The target is a DUF5753 domain-containing protein from Actinomycetes.

Target sequence: MTTQPVHDGGALIPRPEKTFPALRAALAQVAPSRLAEMTTERDTVFTMATQSNSFGPIAMFQLKWATVIEIERFPDVARRLRAAEYAAQTLDHEDPAWRAAMDDIRQIMDGARAQVAGG

Starting binder sequence: MSGEKYRPVILDTFFFPPADMEADDVTDERAFYVLAVFFDVSESGRVLLKVYKGGSKGRSYDEEKVREYLRQFYTLQGVDPSKLEVVFEEL

In silico complex, binder last:
Amino acid sequence: MTTQPVHDGGALIPRPEKTFPALRAALAQVAPSRLAEMTTERDTVFTMATQSNSFGPIAMFQLKWATVIEIERFPDVARRLRAAEYAAQTLDHEDPAWRAAMDDIRQIMDGARAQVAGG
Amino acid sequence: MSGEKYRPVILDTFFFPPADMEADDVTDERAFYVLAVFFDVSESGRVLLKVYKGGSKGRSYDEEKVREYLRQFYTLQGVDPSKLEVVFEEL
């Protein structure tokens, strides 16, 4: 299989499988600036999995990056996330706008996670 | 404390299985996530990691397991564990 139908209204690419090669290929297309981050995290979670004798860290890594890609493959959603992240990183934690930004991040994450977890 | 004293701020996300499941029995639909916000709270290099839960409809998660995971993760990333403080907060 070489391609999947683009039927997700506005998606840049089809949703990838939750394997490292598929996730890496998808990330390279939608957010290549994050490739180094993903690779470093993969090495870290692989070490943790080996030290704990558990696949848990790897499974958690896969779900995280599938969720990141689900957001990034929709440019409007990705833009909203980046604006909320910027606000969360620059506002005082006591500012009500800071909490609103964090709530926006959770809402976006929840939506994307629901898409990739439910399959 | 002003927001600028706690820079750089790094927002990161980690996914975890529910506390009532073994690490090898991970299912996507019950996983939760946390938002981890890094603060440099001193010139001595101390780092405060504030952790906010998201995603899970479950009753709770095991804070000590999350703390252990985050400390191990960041230790492997080069953060001095003696300078890392992890605090769980509600939004």

All structures and binding outcomes here are computed predictions, not measurements.

## Mutant 1: Val34Met

Val34, on the binder's second strand, has no stable contact with the target. Val34Met yields a binder predicted to be equivalent to the starting design. The longer methionine finds no lasting partner either, which probably explains the tie. The starting design remains the template, the best design so far and the base for the next mutant.

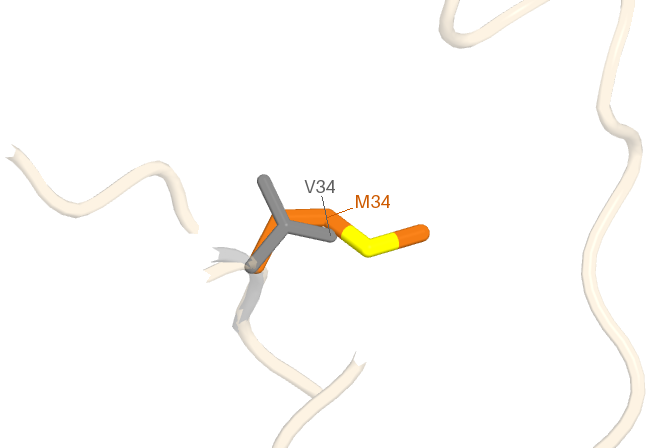
Val34Met, with the old side chain in gray and the new in orange; target residues, otherwise blue, are too distant to appear. Only one of the repeated predictions is pictured each time, with dashes for its possible hydrogen bonds; the text counts only contacts that most of the models share.

## Mutant 2: Pro17Phe and Gln72Thr

Binder loop residue Pro17 rests against target Met60, while Gln72, on the first helix, touches target Met48 and hydrogen-bonds to Gln51. The binder with Pro17Phe and Gln72Thr is predicted to match the template. Phe17 adds target Ala59, and Thr72 keeps Met48 but loses the hydrogen bond. A small gain may offset a small loss, and neither mutation is kept.

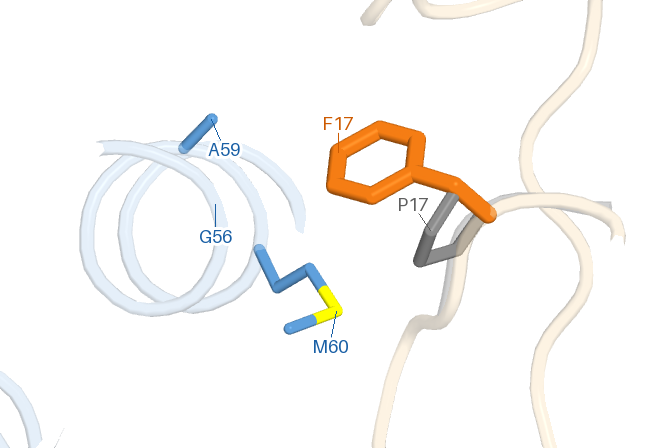
Pro17Phe beside target Gly56, Ala59 and Met60.

## Mutant 3: Val9Met and Leu11Lys

On the binder's first strand, Val9 touches target Gln89 and Leu11 touches target Glu85. With Val9Met and Leu11Lys, the design is expected to bind about as strongly. Met9 only grazes Gln89 and Lys11 has no stable partner, suggesting that the original contacts contribute little. The template stays.

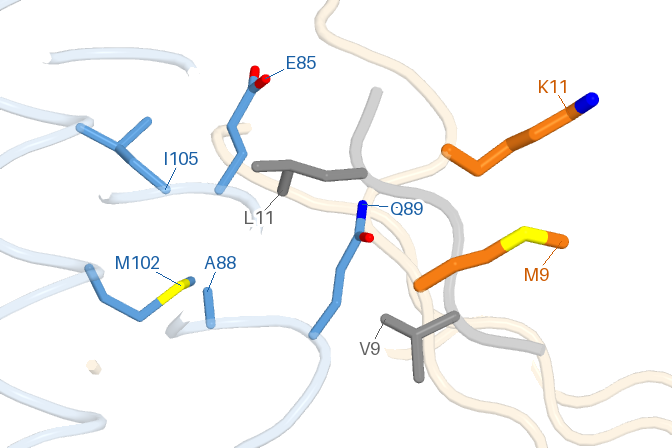
Val9Met and Leu11Lys with target Glu85, Ala88, Gln89, Met102 and Ile105.

## Mutant 4: Ala36Phe

Ala36 sits on the binder's second strand without a lasting target contact. With Ala36Phe, predicted binding improves over the template.

The new ring lies against Met102, Ile105 and Arg106 on a target helix, probably covering a greasy surface that alanine is too short to reach. The binder also shifts, gaining a salt bridge from its Glu29 to target Lys18 and trading some hydrogen bonds, so the benefit may extend beyond the ring. Ala36Phe joins the template.

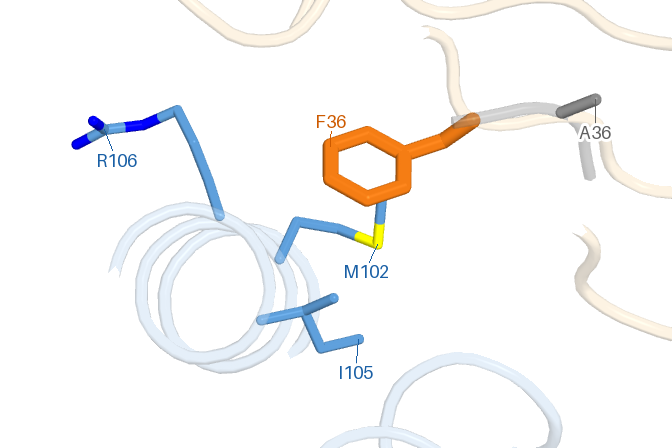
Ala36Phe beside target Met102, Ile105 and Arg106.

## Mutant 5: Leu11Asn and Leu76Pro

Binder Leu11 now touches target Gln89 and makes a backbone hydrogen bond to it. Leu76, on the binder's first helix, nestles against target Thr44, Thr47 and Met48. Together, Leu11Asn and Leu76Pro yield a far looser binder in the prediction.

Asn11 still touches and hydrogen-bonds to Gln89, but Pro76 only skims Thr44, and binder Gln77 loses its hold on that threonine. Proline lacks both leucine's reach and the backbone NH that a helix needs, making it the likelier culprit, though the pair does not isolate it. Both mutations are dropped.

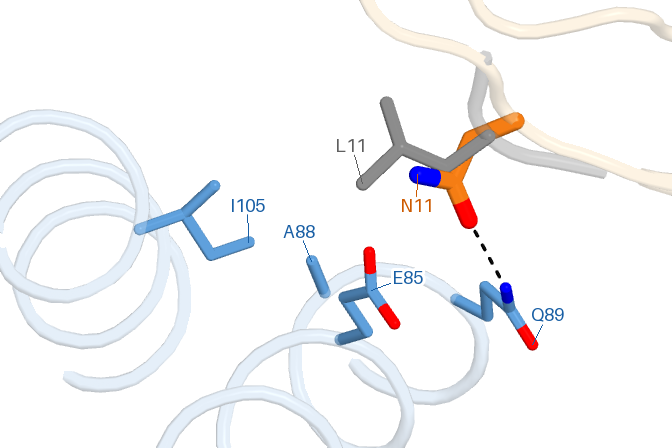
Leu11Asn with target Glu85, Ala88, Gln89 and Ile105.

## Mutant 6: Ile10Lys and Val34Met

Ile10, on the binder's first strand, only brushes target Gln89, and Val34 now just reaches target Arg106 and Asp110. The binder with Ile10Lys and Val34Met is predicted to outbind the template.

Lys10 remains marginal, but Met34 settles against target Arg106, Met109 and Asp110, and binder Pro8 and Phe38 pick up Gln89. Val34Met makes no difference in mutant 1, so the shift that accompanies Phe36 may have brought this helix within methionine's reach. A contribution from Lys10 cannot be excluded. Both mutations are carried forward.

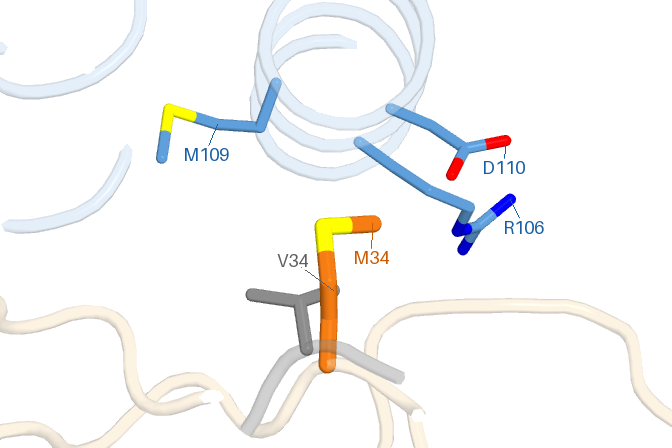
Val34Met beside target Arg106, Met109 and Asp110.

## Mutant 7: Lys57Asn

Lys57 lies in a binder loop with no regular partner on the target. Given Lys57Asn, the binder is expected to hold on just as strongly. Asparagine is similarly unengaged, so the charge here seems unimportant. The template keeps Lys57.

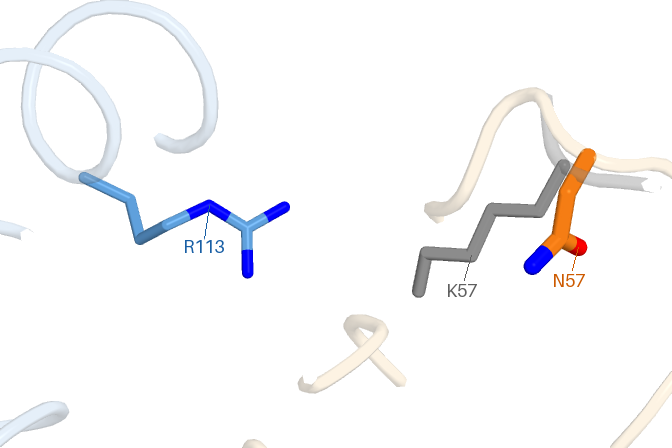
Lys57Asn with target Arg113.

## Mutant 8: Lys50Arg

Lys50, on the binder's third strand, makes glancing contact with target His93. With Lys50Arg, computed binding holds steady. Arginine hydrogen-bonds to His93, but such a bond may gain little over bonding to water. The mutation is not kept.

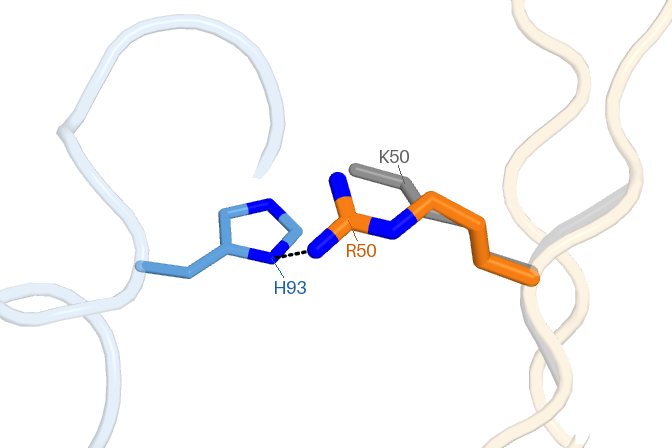
Lys50Arg beside target His93.

## Mutant 9: Phe32Tyr

Binder loop residue Phe32 leans on target Met60 and Leu63, with a backbone hydrogen bond to Arg113. Phe32Tyr yields a binder modelled as equivalent to the template. Tyrosine preserves all these contacts, and its hydroxyl apparently adds little. Phe32 stays.

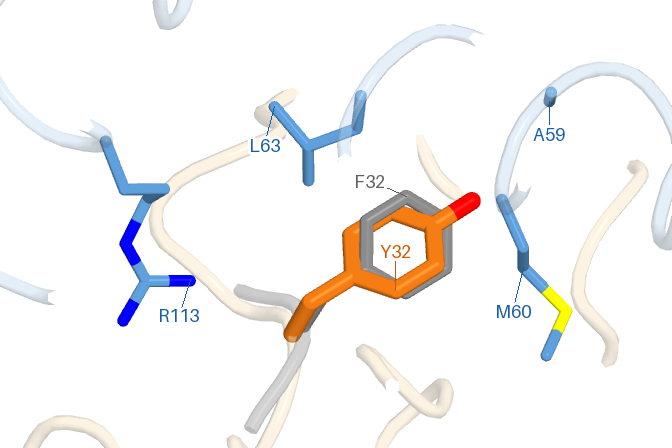
Phe32Tyr with target Ala59, Met60, Leu63 and Arg113.

## Mutant 10: Tyr33Val

Tyr33, on the binder's second strand, contacts target Arg106, Met109, Asp110 and Arg113 in the starting design, but has no stable partner in the current template. The binder with Tyr33Val outbinds the template in the prediction.

Val33 has no stable partner either, so contacts do not explain the gain. One possibility is that valine, a branched residue well suited to strands, steadies the segment bearing Met34 and Phe36. Tyr33Val enters the template.

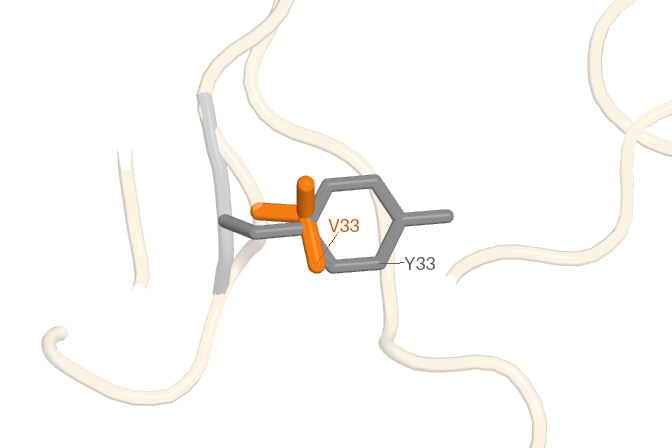
Tyr33Val, with no target residue near enough to show.

## Mutant 11: Glu29Phe and Tyr52Trp

Binder loop residue Glu29 forms a salt bridge with target Lys18, touches Leu63 and Ala117, and hydrogen-bonds to Arg113 and Gly118. Tyr52, on the binder's third strand, touches target His93 and Trp98 and hydrogen-bonds to the histidine. With Glu29Phe and Tyr52Trp, the design is expected to bind less strongly.

Phe29 still lies against the target and keeps its backbone bond to Arg113, but loses the salt bridge and the Gly118 bond. Trp52 exchanges its partners for target Met102. The lost polar contacts plausibly account for the decline, though neither mutation can be blamed alone. Both are discarded.

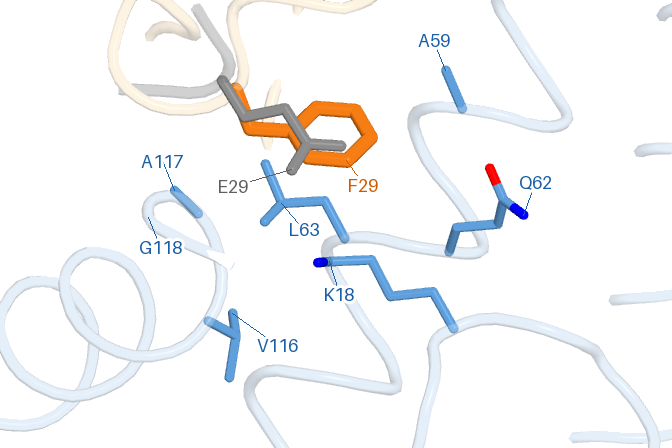
Glu29Phe among target residues including Lys18, Ala59, Leu63, Ala117 and Gly118.

## Mutant 12: Tyr52His

Binder Tyr52, the partner of target His93 and Trp98, now changes alone. With Tyr52His, predicted binding stays level with the template. His52 keeps Trp98 but loses His93, so that hydrogen bond looks dispensable. This hints that mutant 11 suffers from losing Glu29 or from tryptophan's bulk. Tyr52 is retained.

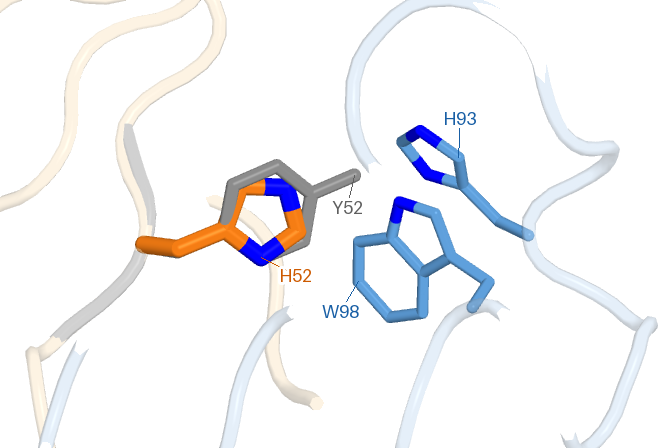
Tyr52His beside target His93 and Trp98.

## Mutant 13: Leu11His and Asp24Leu

Binder Leu11 touches target Gln89, while binder loop residue Asp24 hydrogen-bonds to target Ser54 and the backbone of Phe55 and Gly56. Leu11His and Asp24Leu yield a binder predicted to be looser.

His11 touches target Glu85 and hydrogen-bonds to Gln89, but Leu24 loses hold of the target. Aspartate suits the exposed backbone NH groups at the start of a helix, and leucine's side chain cannot bond to them. That is a likely cause, although His11 may contribute, since binder Pro8 and Phe38 also lose Gln89. The template is unchanged.

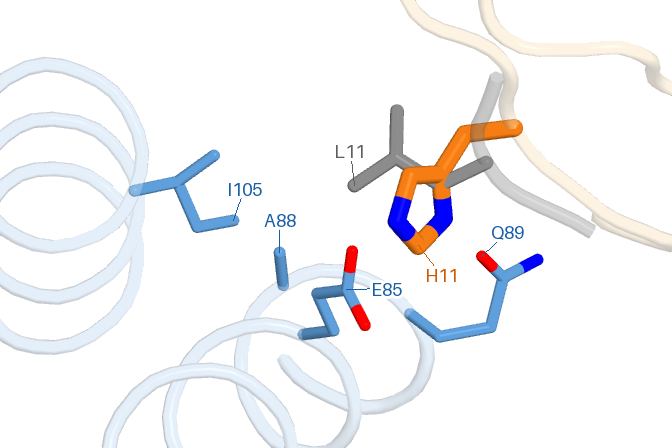
Leu11His with target Glu85, Ala88, Gln89 and Ile105.

## Mutant 14: Leu91Ala

Leu91, at the binder's C-terminus, rests on target Trp98 and Met102 and makes a backbone hydrogen bond to Arg99. The binder with Leu91Ala is computed to match the template. Alanine retains only a faint contact with Arg99, suggesting that this chain end supplies little grip. Leu91 stays.

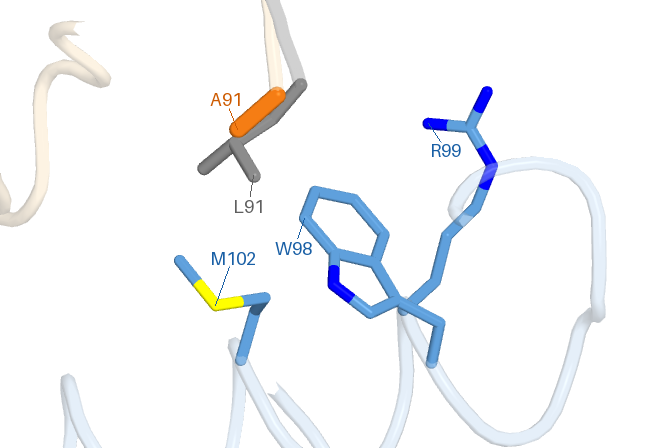
Leu91Ala with target Trp98, Arg99 and Met102.

## Mutant 15: Ser56Pro

Ser56, in a binder loop, just grazes target Arg113. After Ser56Pro, the design is expected to bind equally strongly. Proline makes the same slight contact, and a peripheral loop probably accommodates its rigid ring more easily than a helix would. It is not carried forward.

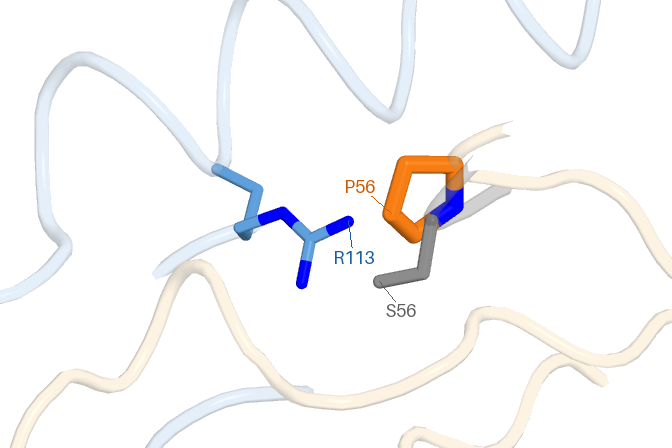
Ser56Pro near target Arg113.

## Mutant 16: Gln77Arg

Gln77, on the binder's first helix, lies against target Thr40 and Thr44. With Gln77Arg, modelled binding holds steady. Arginine keeps Thr44 and gives up Thr40, while binder Lys10 gains a salt bridge to target Glu37 but also approaches the like-charged target Arg34. These changes may roughly cancel, and the template keeps Gln77.

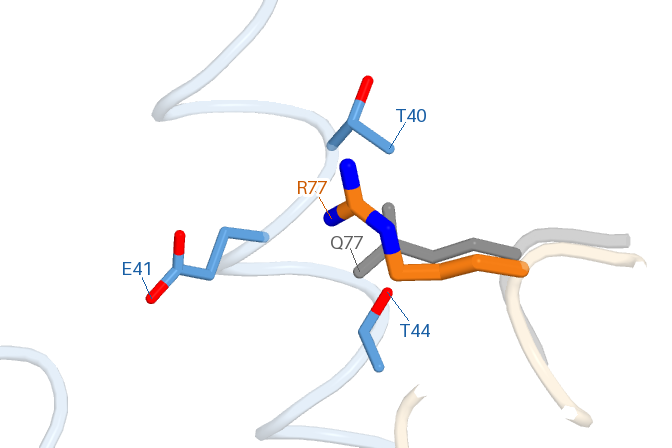
Gln77Arg with target Thr40, Glu41 and Thr44.

## Mutant 17: Lys50Arg

In the template that now includes Val33, binder Lys50 still only brushes target His93. Lys50Arg yields a binder predicted to be equivalent. The His93 hydrogen bond reappears, along with a backbone bond from binder Gly54 to target Arg106. As in mutant 8, extra hydrogen bonding here seems to buy little, and Lys50 remains.

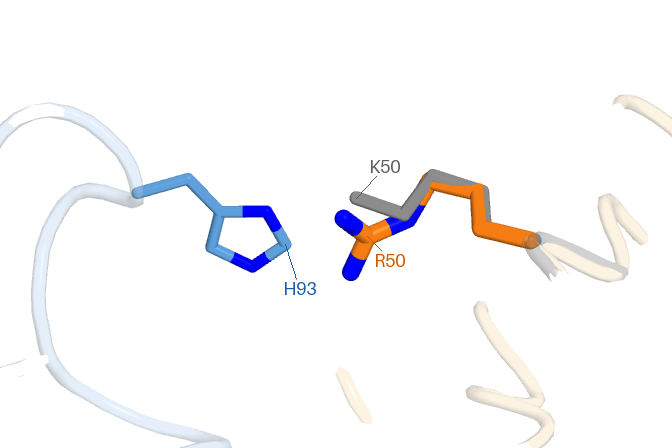
Lys50Arg next to target His93.

## Mutant 18: Phe36His and Gln72Glu

Binder Phe36 covers target Met102, Ile105 and Arg106, and binder Gln72 touches target Met48 and hydrogen-bonds to Gln51. The binder with Phe36His and Gln72Glu is predicted to match the template.

His36 keeps only Met102, and Glu72 only Met48. New salt bridges from binder Lys10 to target Glu37 and Glu41 may compensate, or a smaller ring may suffice at position 36 in this template. Neither mutation is kept.

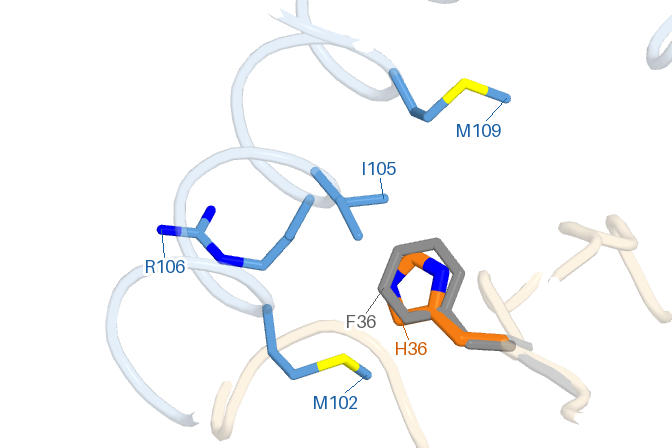
Phe36His with target Met102, Ile105, Arg106 and Met109.

## What this target wants

The best design in the series is mutant 10, which carries Ile10Lys, Tyr33Val, Val34Met and Ala36Phe. It is predicted to bind far better than the starting design, with a confidently modelled interface.

Final binder sequence: MSGEKYRPVKLDTFFFPPADMEADDVTDERAFVMLFVFFDVSESGRVLLKVYKGGSKGRSYDEEKVREYLRQFYTLQGVDPSKLEVVFEEL

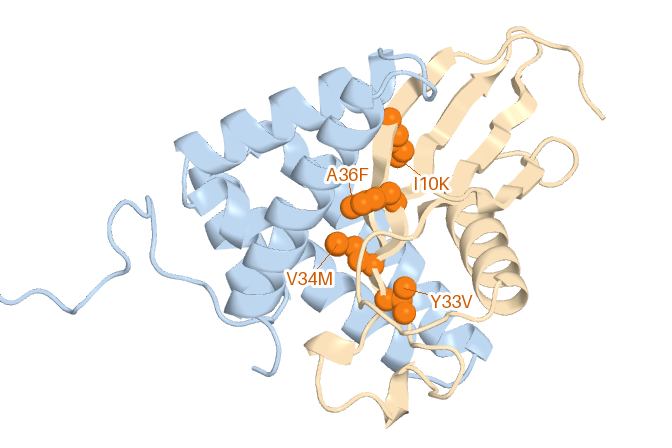
The whole final complex, with the target in pale blue, the binder in pale orange and side chains that differ from the start as orange spheres.

The predictions favor substantial hydrophobic side chains where the binder's second strand faces the target helix running through Met102 to Asp110. Phenylalanine in place of alanine at position 36 is the clearest case, although histidine is tolerated in a later pair. Methionine at 34 is favored together with Lys10, and valine is preferred to tyrosine at 33 without any stable target contact.

The rest of the modelled interface is largely hydrophobic too. Binder Phe15, Phe16 and Phe32 cover the target patch around Met60 and Leu63, and binder Phe38 meets target Trp98 and Met102. On the binder's helix, Tyr69, Phe73 and Leu76 gather around target Met48. Most of these positions are untested, but tyrosine serves as well as phenylalanine at 32.

The predictions also favor keeping acidic side chains at binder positions 24 and 29, facing target Ser54 to Gly56 and Lys18 respectively. They argue against hydrophobic replacements there, and most strongly against proline at helical position 76, though each warning rests on a paired mutation. The substitutions at binder positions 50, 56, 57, 77 and 91 leave predicted binding about the same, so the priority is to cover the target's hydrophobic helical surfaces while preserving the binder's acidic loop contacts and an intact helix.